The site on this Pseudomonas DUF3509 domain-containing protein poses a mixed chemical problem. A binder must cover a leucine-rich helical face, accommodate nearby charges and polar strands, and deal with a proline-rich tail. The binder here is a nanobody of 121 residues. Structures and outcomes alike are computed, so read every effect on binding as a prediction, not a measurement.

Target: MNTYLAQLAVEVAERYVIQTERHAEGLSISCRDLKGNLVASRILTAKQLRNASLVSLVMADLKSVLLAPQPLPPITPLPESLHPSAS

Starting nanobody: QVQLVESGGGSVQAGGSLRLSCAASGYTSSIYAMAWFRQAPGKGDERVAVIYRKDGTTNYADSVKGRFTISQDNAKNTVYLQMNSLKPEDTALYYCASTDSENPGLGYQNWGQGTQVTVSS

Predicted complex (target, then binder):
């Protein structure tokens, strides 16, 4: 896992910076453009991290997104992405 | 955050049927599309079916067209994969995934734990 992320970080370094945070609860992956804007993120729980098949799928999907020809736009939170307890 | 939980996997003989379920919880109003992926050793990853929540439009991998049907029950926040005429090559771990309405081009942000489907000849 860490080796895969280190290699991906090198592959995309001209366009993005990949940051990871490990917690007891799992792993957060944040991808930022060179201006510091968040453009992608993934969260894997500790249980998911032990599932190599799932990790492979998630990483392949993220890599496909980051290597797409067009640069990713910054993510802006919308009201629909907030927690459902807004009522 | 959206949480996805798959169920319904198991073992069947070739020609049999199974129905997978994927229950979504958490901030489910953010879901734009839900999909089933499968992975088998040596065969790579495959997006088997996708359903778009708003209009119910579906799309299928050629390998499963005519045999598998994806459907949704939005009242239960659940997506189903009906798998008919199963073949040994359908043996795989099946994963449910979803993409956000705000970021539909950014791939699948939420994933389930997987459910095993085994088809013996």
């Amino acid at each position: 896992m860490n080796t895969y992320l280190a290699q991906l970080a090198v592959e995309v370094a001209e366009r993005y910076v990949i940051q990871t945070e490990r917690h007891a609860e799992g792993l957060s992956i944040s991808c930022r453009d060179l201006k510091g804007n968040l453009v992608a993120s993934r969260i894997l729980t500790a249980k998911q991290l032990r599932n190599a098949s799932l990790v492979s799928l998630v990483m392949a999907d993220l890599k496909s997104v980051l290597l797409a020809p067009q640069p990713l736009p910054p993510i802006t939170p919308l009201p629909e992405s907030l927690h459902p307890s807004a009522s | 955050q959206v949480q996805l939980v798959e169920s319904g996997g198991g073992s069947v003989q070739a020609g049999g049927s199974l129905r997978l379920s994927c229950a979504a919880s958490g901030y489910t109003s953010s879901i734009y599309a839900m999909a089933w992926f499968r992975q088998a050793p040596g065969k790579g990853d495959e997006r088997v079916a996708v359903i778009y929540r708003k209009d119910g439009t579906t799309n299928y991998a050629d390998s499963v067209k005519g045999r598998f049907t994806i459907s949704q029950d939005n009242a239960k926040n659940t997506v189903y994969l009906q798998m008919n005429s199963l073949k040994p090559e359908d043996t795989a771990l099946y994963y449910c995934a979803s993409t956000d309405s705000e970021n539909p081009g950014l791939g699948y942000q939420n994933w389930g734990q997987g459910t095993q489907v085994t088809v013996s000849s």

Numbering runs sequentially along each chain, without an antibody scheme. At the outset, the binder's framework residues Phe37, Tyr95 and Trp111 lie against the helical face around target Leu57, while CDR3 reaches target Arg42, Asp61 and the tail. The best design so far, called the working design, is the parent of each trial.

## Trial 1: positions 106 and 107

In CDR3 we change Leu106 to Phe and Gly107 to His. The leucine rests on target Leu72 and Ile75, its backbone bonded to Arg42; the glycine grazes Arg42, Asp61 and Val65. Predicted affinity falls below that of the working design. No reliable pose emerges, so crowding is only a guess.

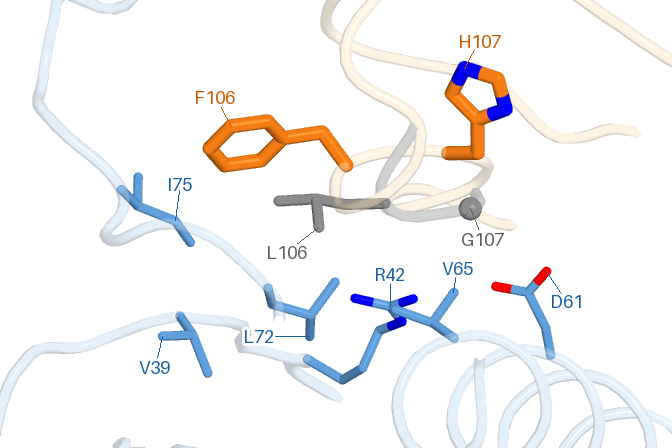
Leu106 to Phe and Gly107 to His near target Arg42, Leu72 and Ile75, with old side chains gray, new ones orange and target residues blue. Only one of the repeated predictions is pictured each time, with dashes for its possible hydrogen bonds; the discussion ignores those that don't recur across predictions.

## Trial 2: position 108

Next is Tyr108 to Lys, where the backbone hydrogen-bonds to target Asp61. Modelled binding deteriorates. The lysine forms a salt bridge with Asp61, but binder Trp111 stops packing there and Tyr95 loses its bond to target Ser53. The ion pair apparently cannot repay these losses.

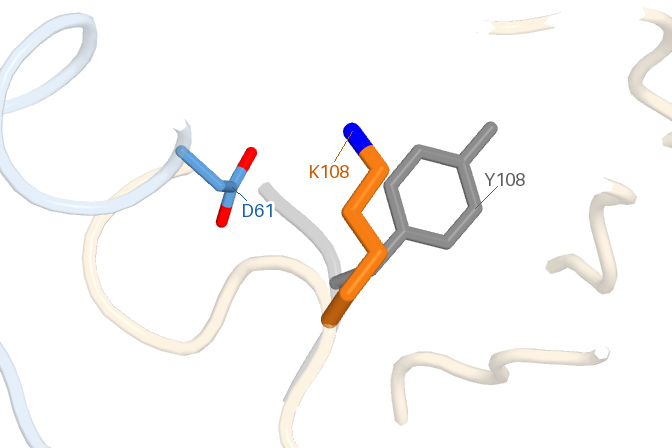
Tyr108 to Lys beside target Asp61.

## Trial 3: positions 106 and 108

Changing Leu106 to Gly and Tyr108 to Glu alters the residues touching target Leu72, Ile75, Arg42 and Asp61. The pair weakens predicted affinity. The binder shifts and gains backbone bonds to target Val39 and Ser41, but both new residues make only glancing contact. Lost hydrophobic cover is a plausible cost.

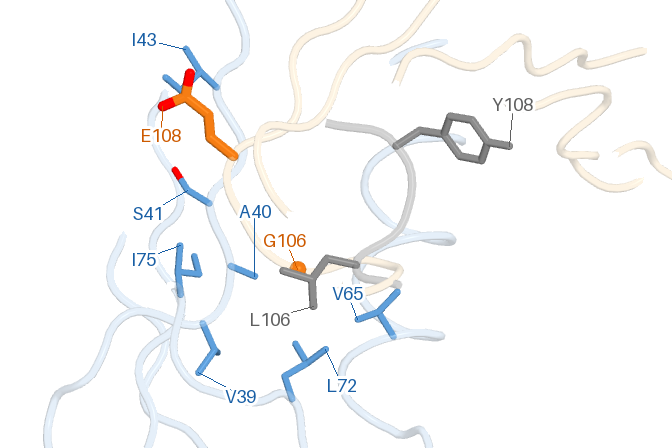
Leu106 to Gly and Tyr108 to Glu near target Ser41, Ile43 and Leu72.

## Trial 4: positions 57 and 109

We try Thr57 to Ser in CDR2, which has no lasting contact, with Gln109 to Arg, where glutamine brushes target Arg42. The modelled variant looks like a better binder and becomes the working design. In a shifted pose, Arg109 hydrogen-bonds to target Ser41, as does the Gly105 backbone. Arginine's reach may help, though it is not tested alone.

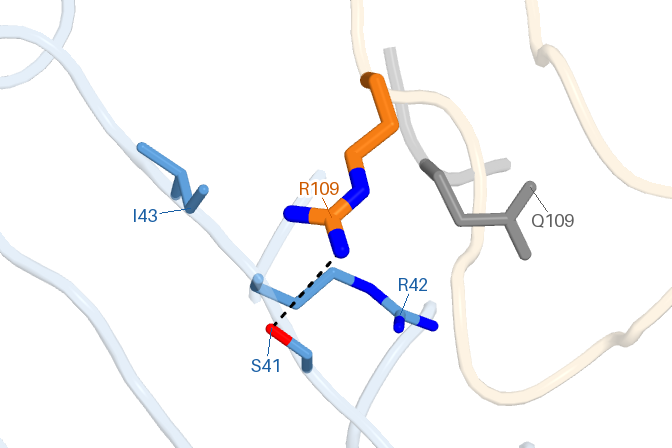
Gln109 to Arg beside target Ser41, Arg42 and Ile43.

## Trial 5: positions 103, 104, 107 and 109

The replacements are Asn103 to Arg, Pro104 to Ile, Gly107 to Asp and Arg109 to Tyr. Arg109 bonds to target Ser41; the others lightly touch the tail or Arg42. Together they loosen predicted binding sharply. No convincing pose remains, though replacing both proline and glycine could well reshape the loop.

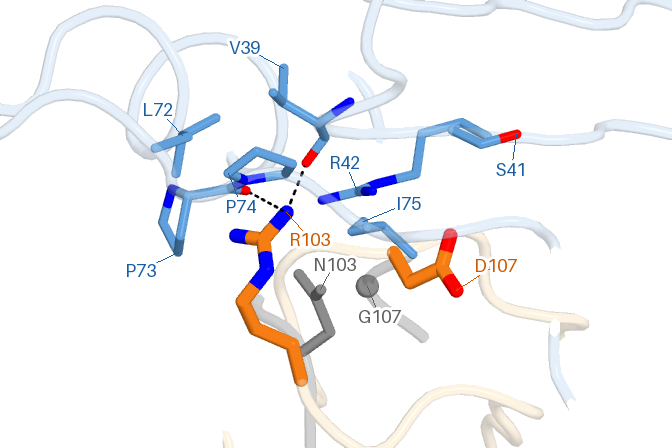
Asn103 to Arg and Gly107 to Asp near target Arg42, Pro74 and Ile75.

## Trial 6: positions 33, 34, 101 and 106

Ala33 to Ser, Met34 to Val and Ser101 to Asn, all without steady contacts, accompany Leu106 to Arg, where leucine lies on target Ile75. Predicted affinity rises above that of the working design, and we keep all four. As the pose shifts, Arg106 packs against target Leu72, Pro73 and Ile75 and bonds to the backbones of Val39 and Pro73. A long aliphatic stem ending in hydrogen-bond donors seems suited to this spot, although the other replacements may contribute.

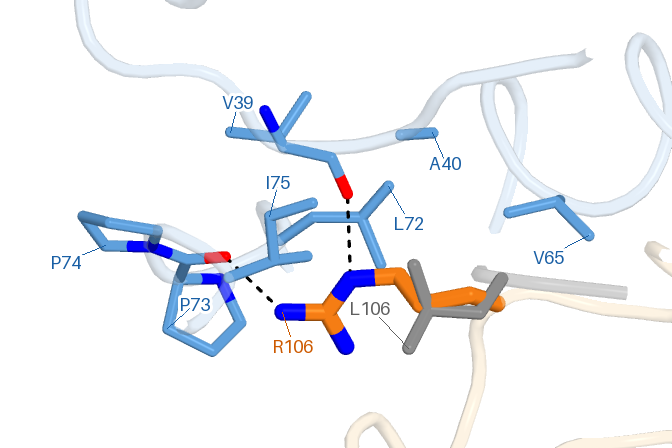
Leu106 to Arg among target Val39, Leu72, Pro73 and Ile75.

## Trial 7: positions 103, 106, 108 and 109

We make Asn103 to Tyr, Arg106 to Tyr, Tyr108 to Phe and Arg109 to His. The first two positions hold the tail, Tyr108 contacts target Arg42 and Asp61, and Arg109 now pairs with target Glu80. Computed binding declines. Tyr106 still packs and bonds along the tail, and Phe108 keeps its predecessor's contacts. The likelier costs are the lost salt bridge and Asn103's lost bond to the backbone of target Thr76.

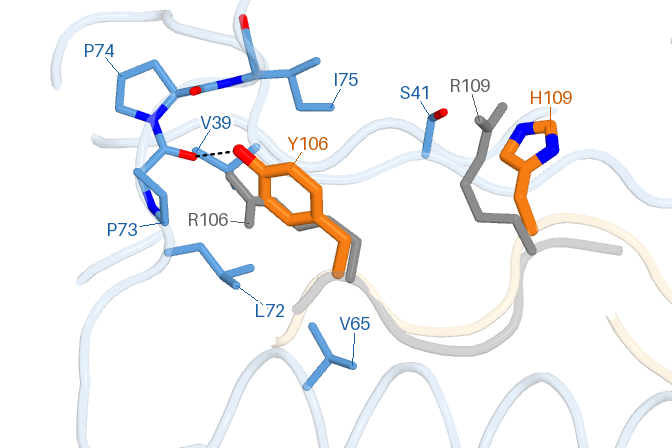
Arg106 to Tyr and Arg109 to His near target Ser41, Pro73 and Ile75.

## Trial 8: positions 103, 105, 106 and 108

Here we combine Asn103 to Asp, Gly105 to Met, Arg106 to His and Tyr108 to Ser. The glycine skims target Val65 and Leu72, while the others engage the tail, Val39, Arg42 and Asp61. Predicted affinity drops steeply. Without a trustworthy pose, no one replacement can be blamed.

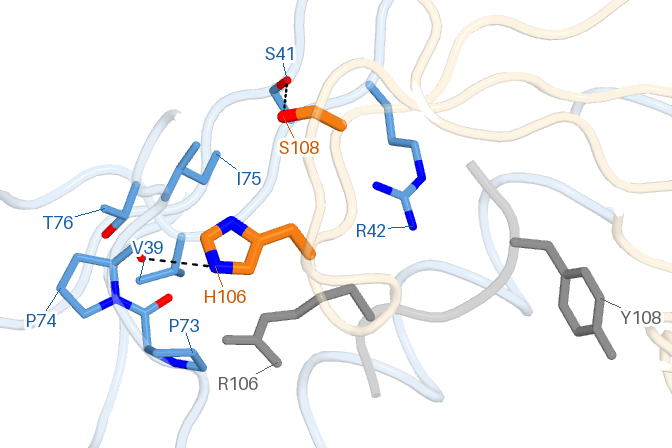
Arg106 to His and Tyr108 to Ser near target Val39, Arg42 and Ile75.

## Trial 9: position 103

Asn103 to Leu replaces an amide that lies on target Ile75 and bonds to the Thr76 backbone. The model makes this a worse binder than the working design. Leucine keeps the Ile75 contact but cannot make the side-chain hydrogen bond, and binder Tyr95 releases target Ser53. In this pose it seems to gain nothing in exchange.

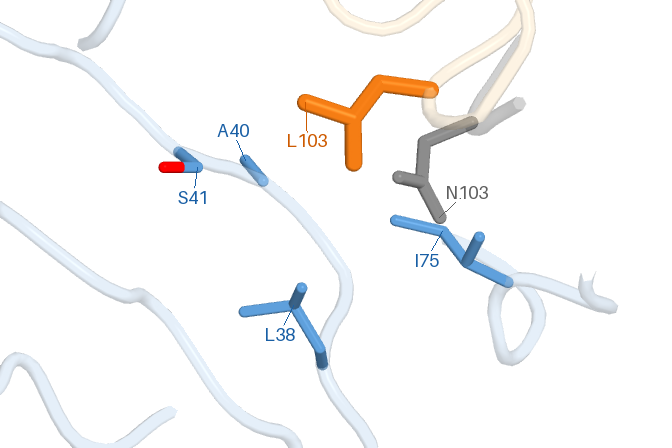
Asn103 to Leu near target Leu38, Ala40, Ser41 and Ile75.

## Trial 10: position 106

Arg106 to Val shortens the side chain spanning target Val39, Leu72, Pro73 and Ile75. On its own, this greatly loosens predicted binding. Valine retains the backbone bond to target Arg42 and packing on Ile75, but loses the rest, and binder Gln39 and Tyr95 lose their bonds to target Ser53. Reach and polar bonding probably both matter here.

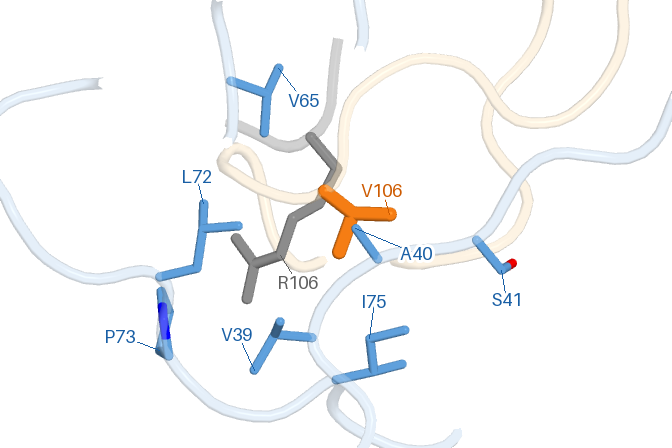
Arg106 to Val among target Val39, Leu72, Pro73 and Ile75.

## Trial 11: positions 102, 106, 107 and 108

We introduce Glu102 to Asp, Arg106 to Phe, Gly107 to Asp and Tyr108 to Thr. Glu102 rests on target Leu78, Arg106 links strand and tail, and the other two adjoin target Arg42 and Asp61. Expected affinity stands far below that of the working design. The pose is undetermined, but a carboxylate near target Asp61 could be repelled.

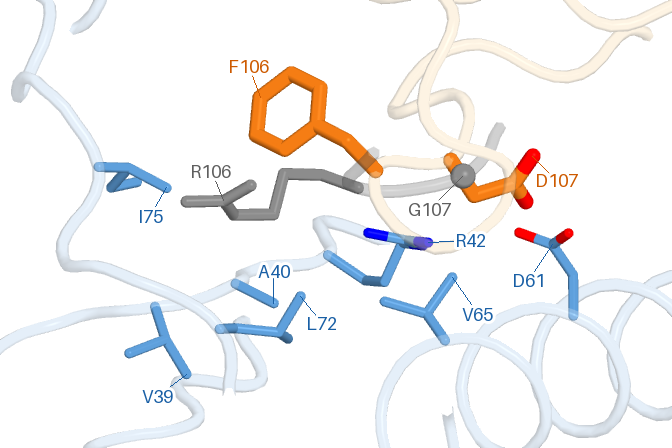
Arg106 to Phe and Gly107 to Asp near target Arg42, Asp61 and Leu72.

## Trial 12: positions 102, 103, 107 and 109

This set is Glu102 to Asp, Asn103 to Leu, Gly107 to Glu and Arg109 to Met. The old residues meet target Leu78, Ile75, Asp61 and Glu80, respectively. Modelled binding deteriorates badly, with no dependable pose. An acid at 107 is again suspect, as is losing the charge at 109.

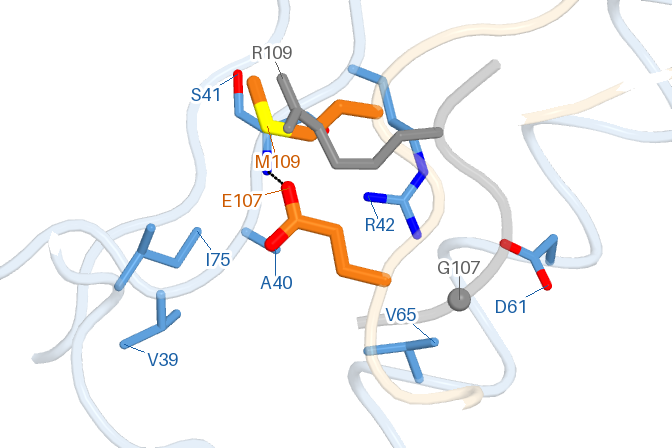
Arg109 to Met and Gly107 to Glu near target Ser41, Arg42 and Asp61.

## Trial 13: positions 108 and 109

Tyr108 to Arg and Arg109 to Tyr swap neighbours, the first contacting target Arg42 and Asp61, the second Glu80. The swap strongly weakens predicted affinity and leaves no credible pose. Composition is unchanged, so the placement of ring and charge appears to matter.

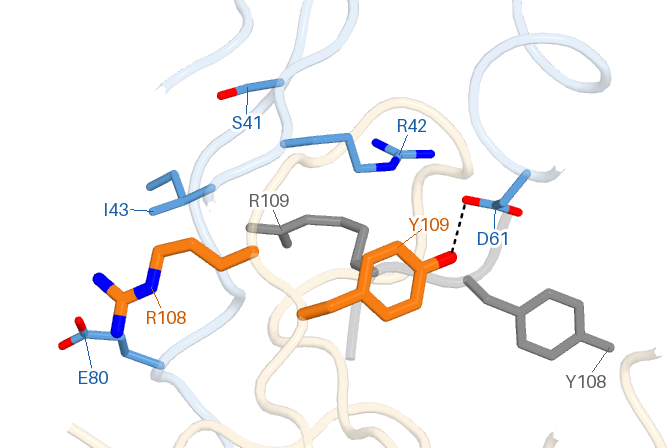
Tyr108 to Arg and Arg109 to Tyr near target Arg42, Asp61 and Glu80.

## Trial 14: positions 57, 101, 106 and 109

Ser57 to Thr and Asn101 to Asp, neither in steady contact, join Arg106 to Met and Arg109 to Gln, whose arginines bond to target Val39, Pro73 and Glu80. This variant is predicted to bind less well. The pose moves, Met106 packs only on target Ile75, and Gln109 finds no lasting partner. Methionine has length but lacks arginine's donors, which may explain part of the loss.

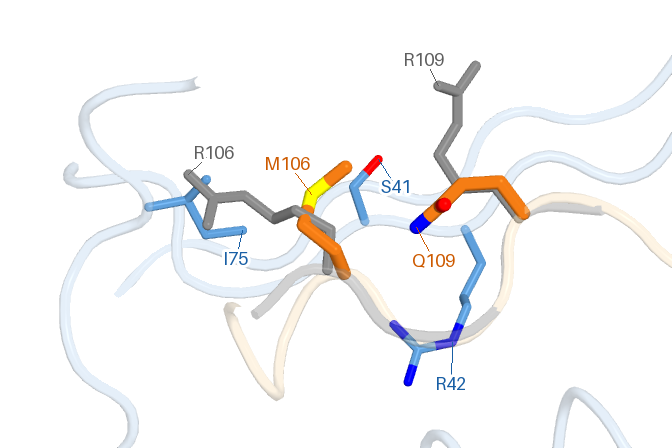
Arg106 to Met and Arg109 to Gln near target Ser41, Arg42 and Ile75.

## Trial 15: position 99

Thr99 to Ser removes a methyl group from a CDR3 residue with no stable target contact. It tightens predicted binding and enters the working design. Ser99 makes no contact either, but Arg109 now bonds to target Ser41 and packs against Arg42. The effect is presumably indirect, through the loop's conformation.

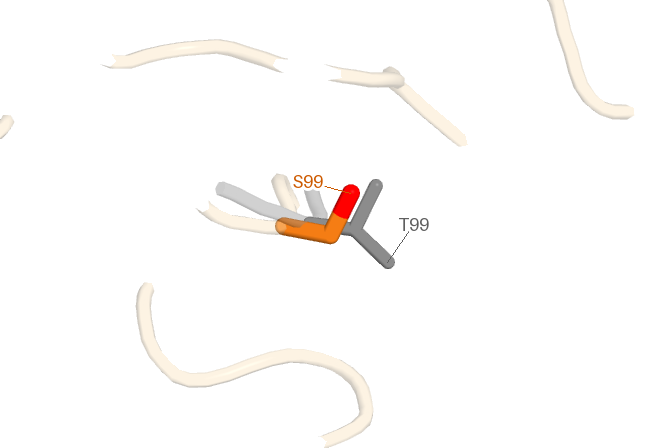
Thr99 to Ser, with no target residue close enough to be drawn.

## Trial 16: positions 100 and 109

We pair Asp100 to Thr with Arg109 to Lys. The aspartate lies on target Leu78, and the arginine engages Ser41 and Arg42. Computed affinity sits well below that of the working design. The binder shifts, Thr100 loses contact, and Lys109 moves to target Ile43, leaving Ser41 unbonded by this position. Positive charge alone may not substitute for the guanidinium group, though Thr100 could share the blame.

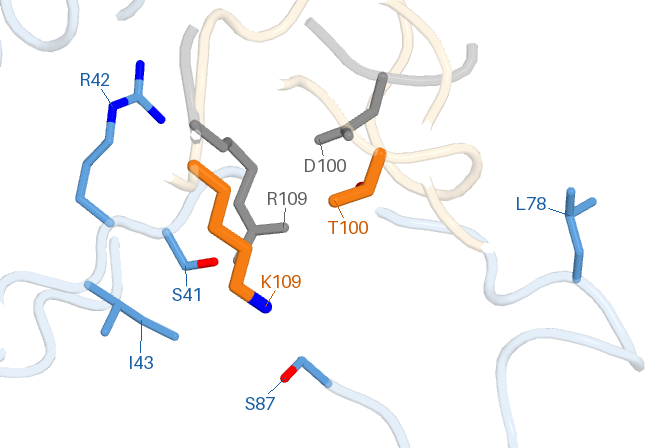
Arg109 to Lys and Asp100 to Thr near target Ser41, Ile43 and Leu78.

## Trial 17: positions 102, 105, 107 and 108

The replacements are Glu102 to Arg, Gly105 to Tyr, Gly107 to Ile and Tyr108 to Ile. The first three skim the tail, target Val65 or Arg42, while Tyr108 bonds to target Arg42 and Asp61. Predicted binding worsens markedly. In a new pose, Ile107 packs on target Leu38, Ala40, Ser41 and Ile75, and Ile108 pairs with the strand. However, binder Gln39 and Tyr95 lose their bonds to target Ser53, so the loop's gains may come at the framework's expense.

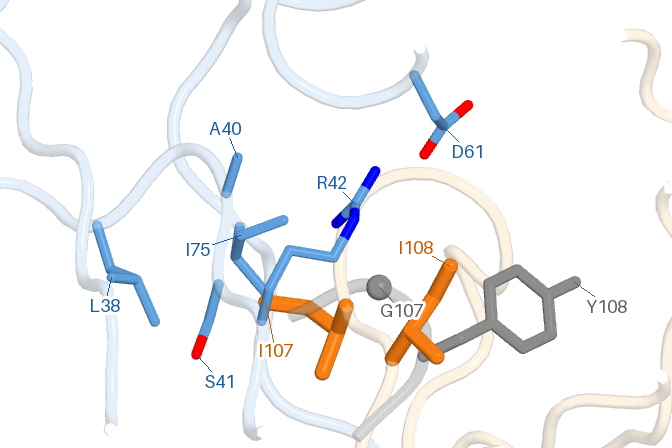
Gly107 to Ile and Tyr108 to Ile near target Leu38, Ala40, Arg42 and Ile75.

## Trial 18: position 103

We return to Asn103 to Leu, now alongside Ser99; the asparagine still touches target Ile75 and bonds to Thr76. This time predicted affinity improves, and the replacement is kept. The pose shifts, and Leu103 nestles against target Leu38, Val39, Ala40, Ser41 and Ile75, while binder Tyr32 and Tyr52 reach target Pro84 and His83. Only position 99 distinguishes this from trial 9, suggesting that serine lets the loop deliver leucine to this largely hydrophobic patch.

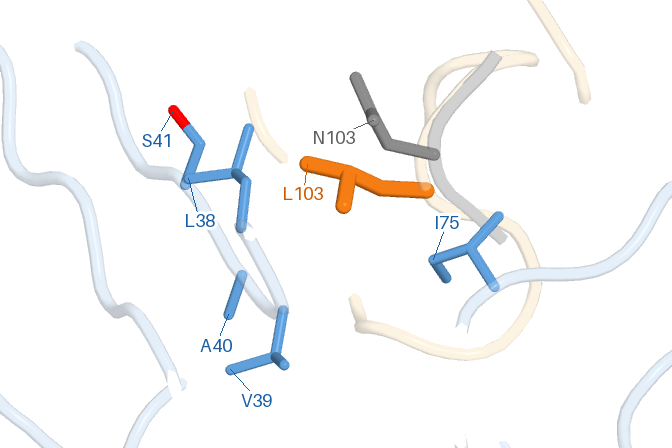
Asn103 to Leu against target Leu38, Val39, Ala40, Ser41 and Ile75.

## What this target wants

The trial 18 design is the best overall, with a confidently modelled interface and predicted binding far better than the start. It carries Ser33, Val34, Ser57, Ser99, Asn101, Leu103, Arg106 and Arg109.

Final nanobody: QVQLVESGGGSVQAGGSLRLSCAASGYTSSIYSVAWFRQAPGKGDERVAVIYRKDGSTNYADSVKGRFTISQDNAKNTVYLQMNSLKPEDTALYYCASSDNELPGRGYRNWGQGTQVTVSS

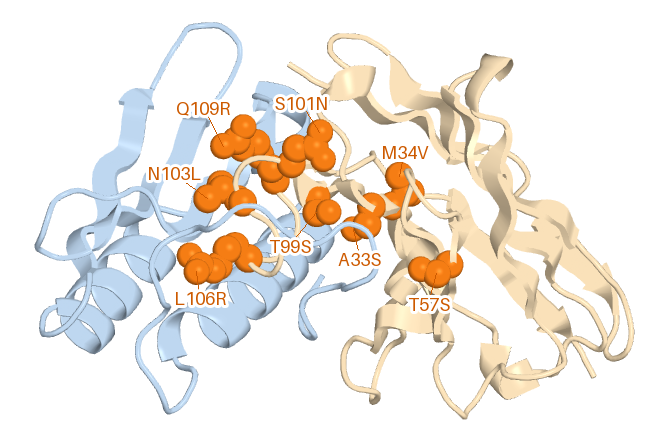
The final complex, with the target pale blue, the binder pale orange and side chains that differ from the start as orange spheres.

The predictions favor a binder that holds helix, strand and tail together. Framework aromatics Phe37, Tyr95 and Trp111 cover the helical face around target Leu57, while CDR2 meets target Glu80, His83 and Ser87, although the aromatics are never varied.

In CDR3, the clearest preference is at 106, for a long side chain that packs against target Leu72 and Ile75 and donates hydrogen bonds to target backbone, as arginine does. Arginine is also favored at 109, along target Ser41 and Ile43, and tyrosine at 108, whose backbone bonds to target Arg42 and Asp61. Leucine at 103 suits the patch between strand and tail, but only with serine at 99.

The predictions argue against shortening 106 or putting a charge at 108. Replacing Gly105 or Gly107 also looks unwise, though neither is tested alone. Finally, a new salt bridge or extra loop packing is no assurance of better predicted binding when contacts on the helix are lost with it.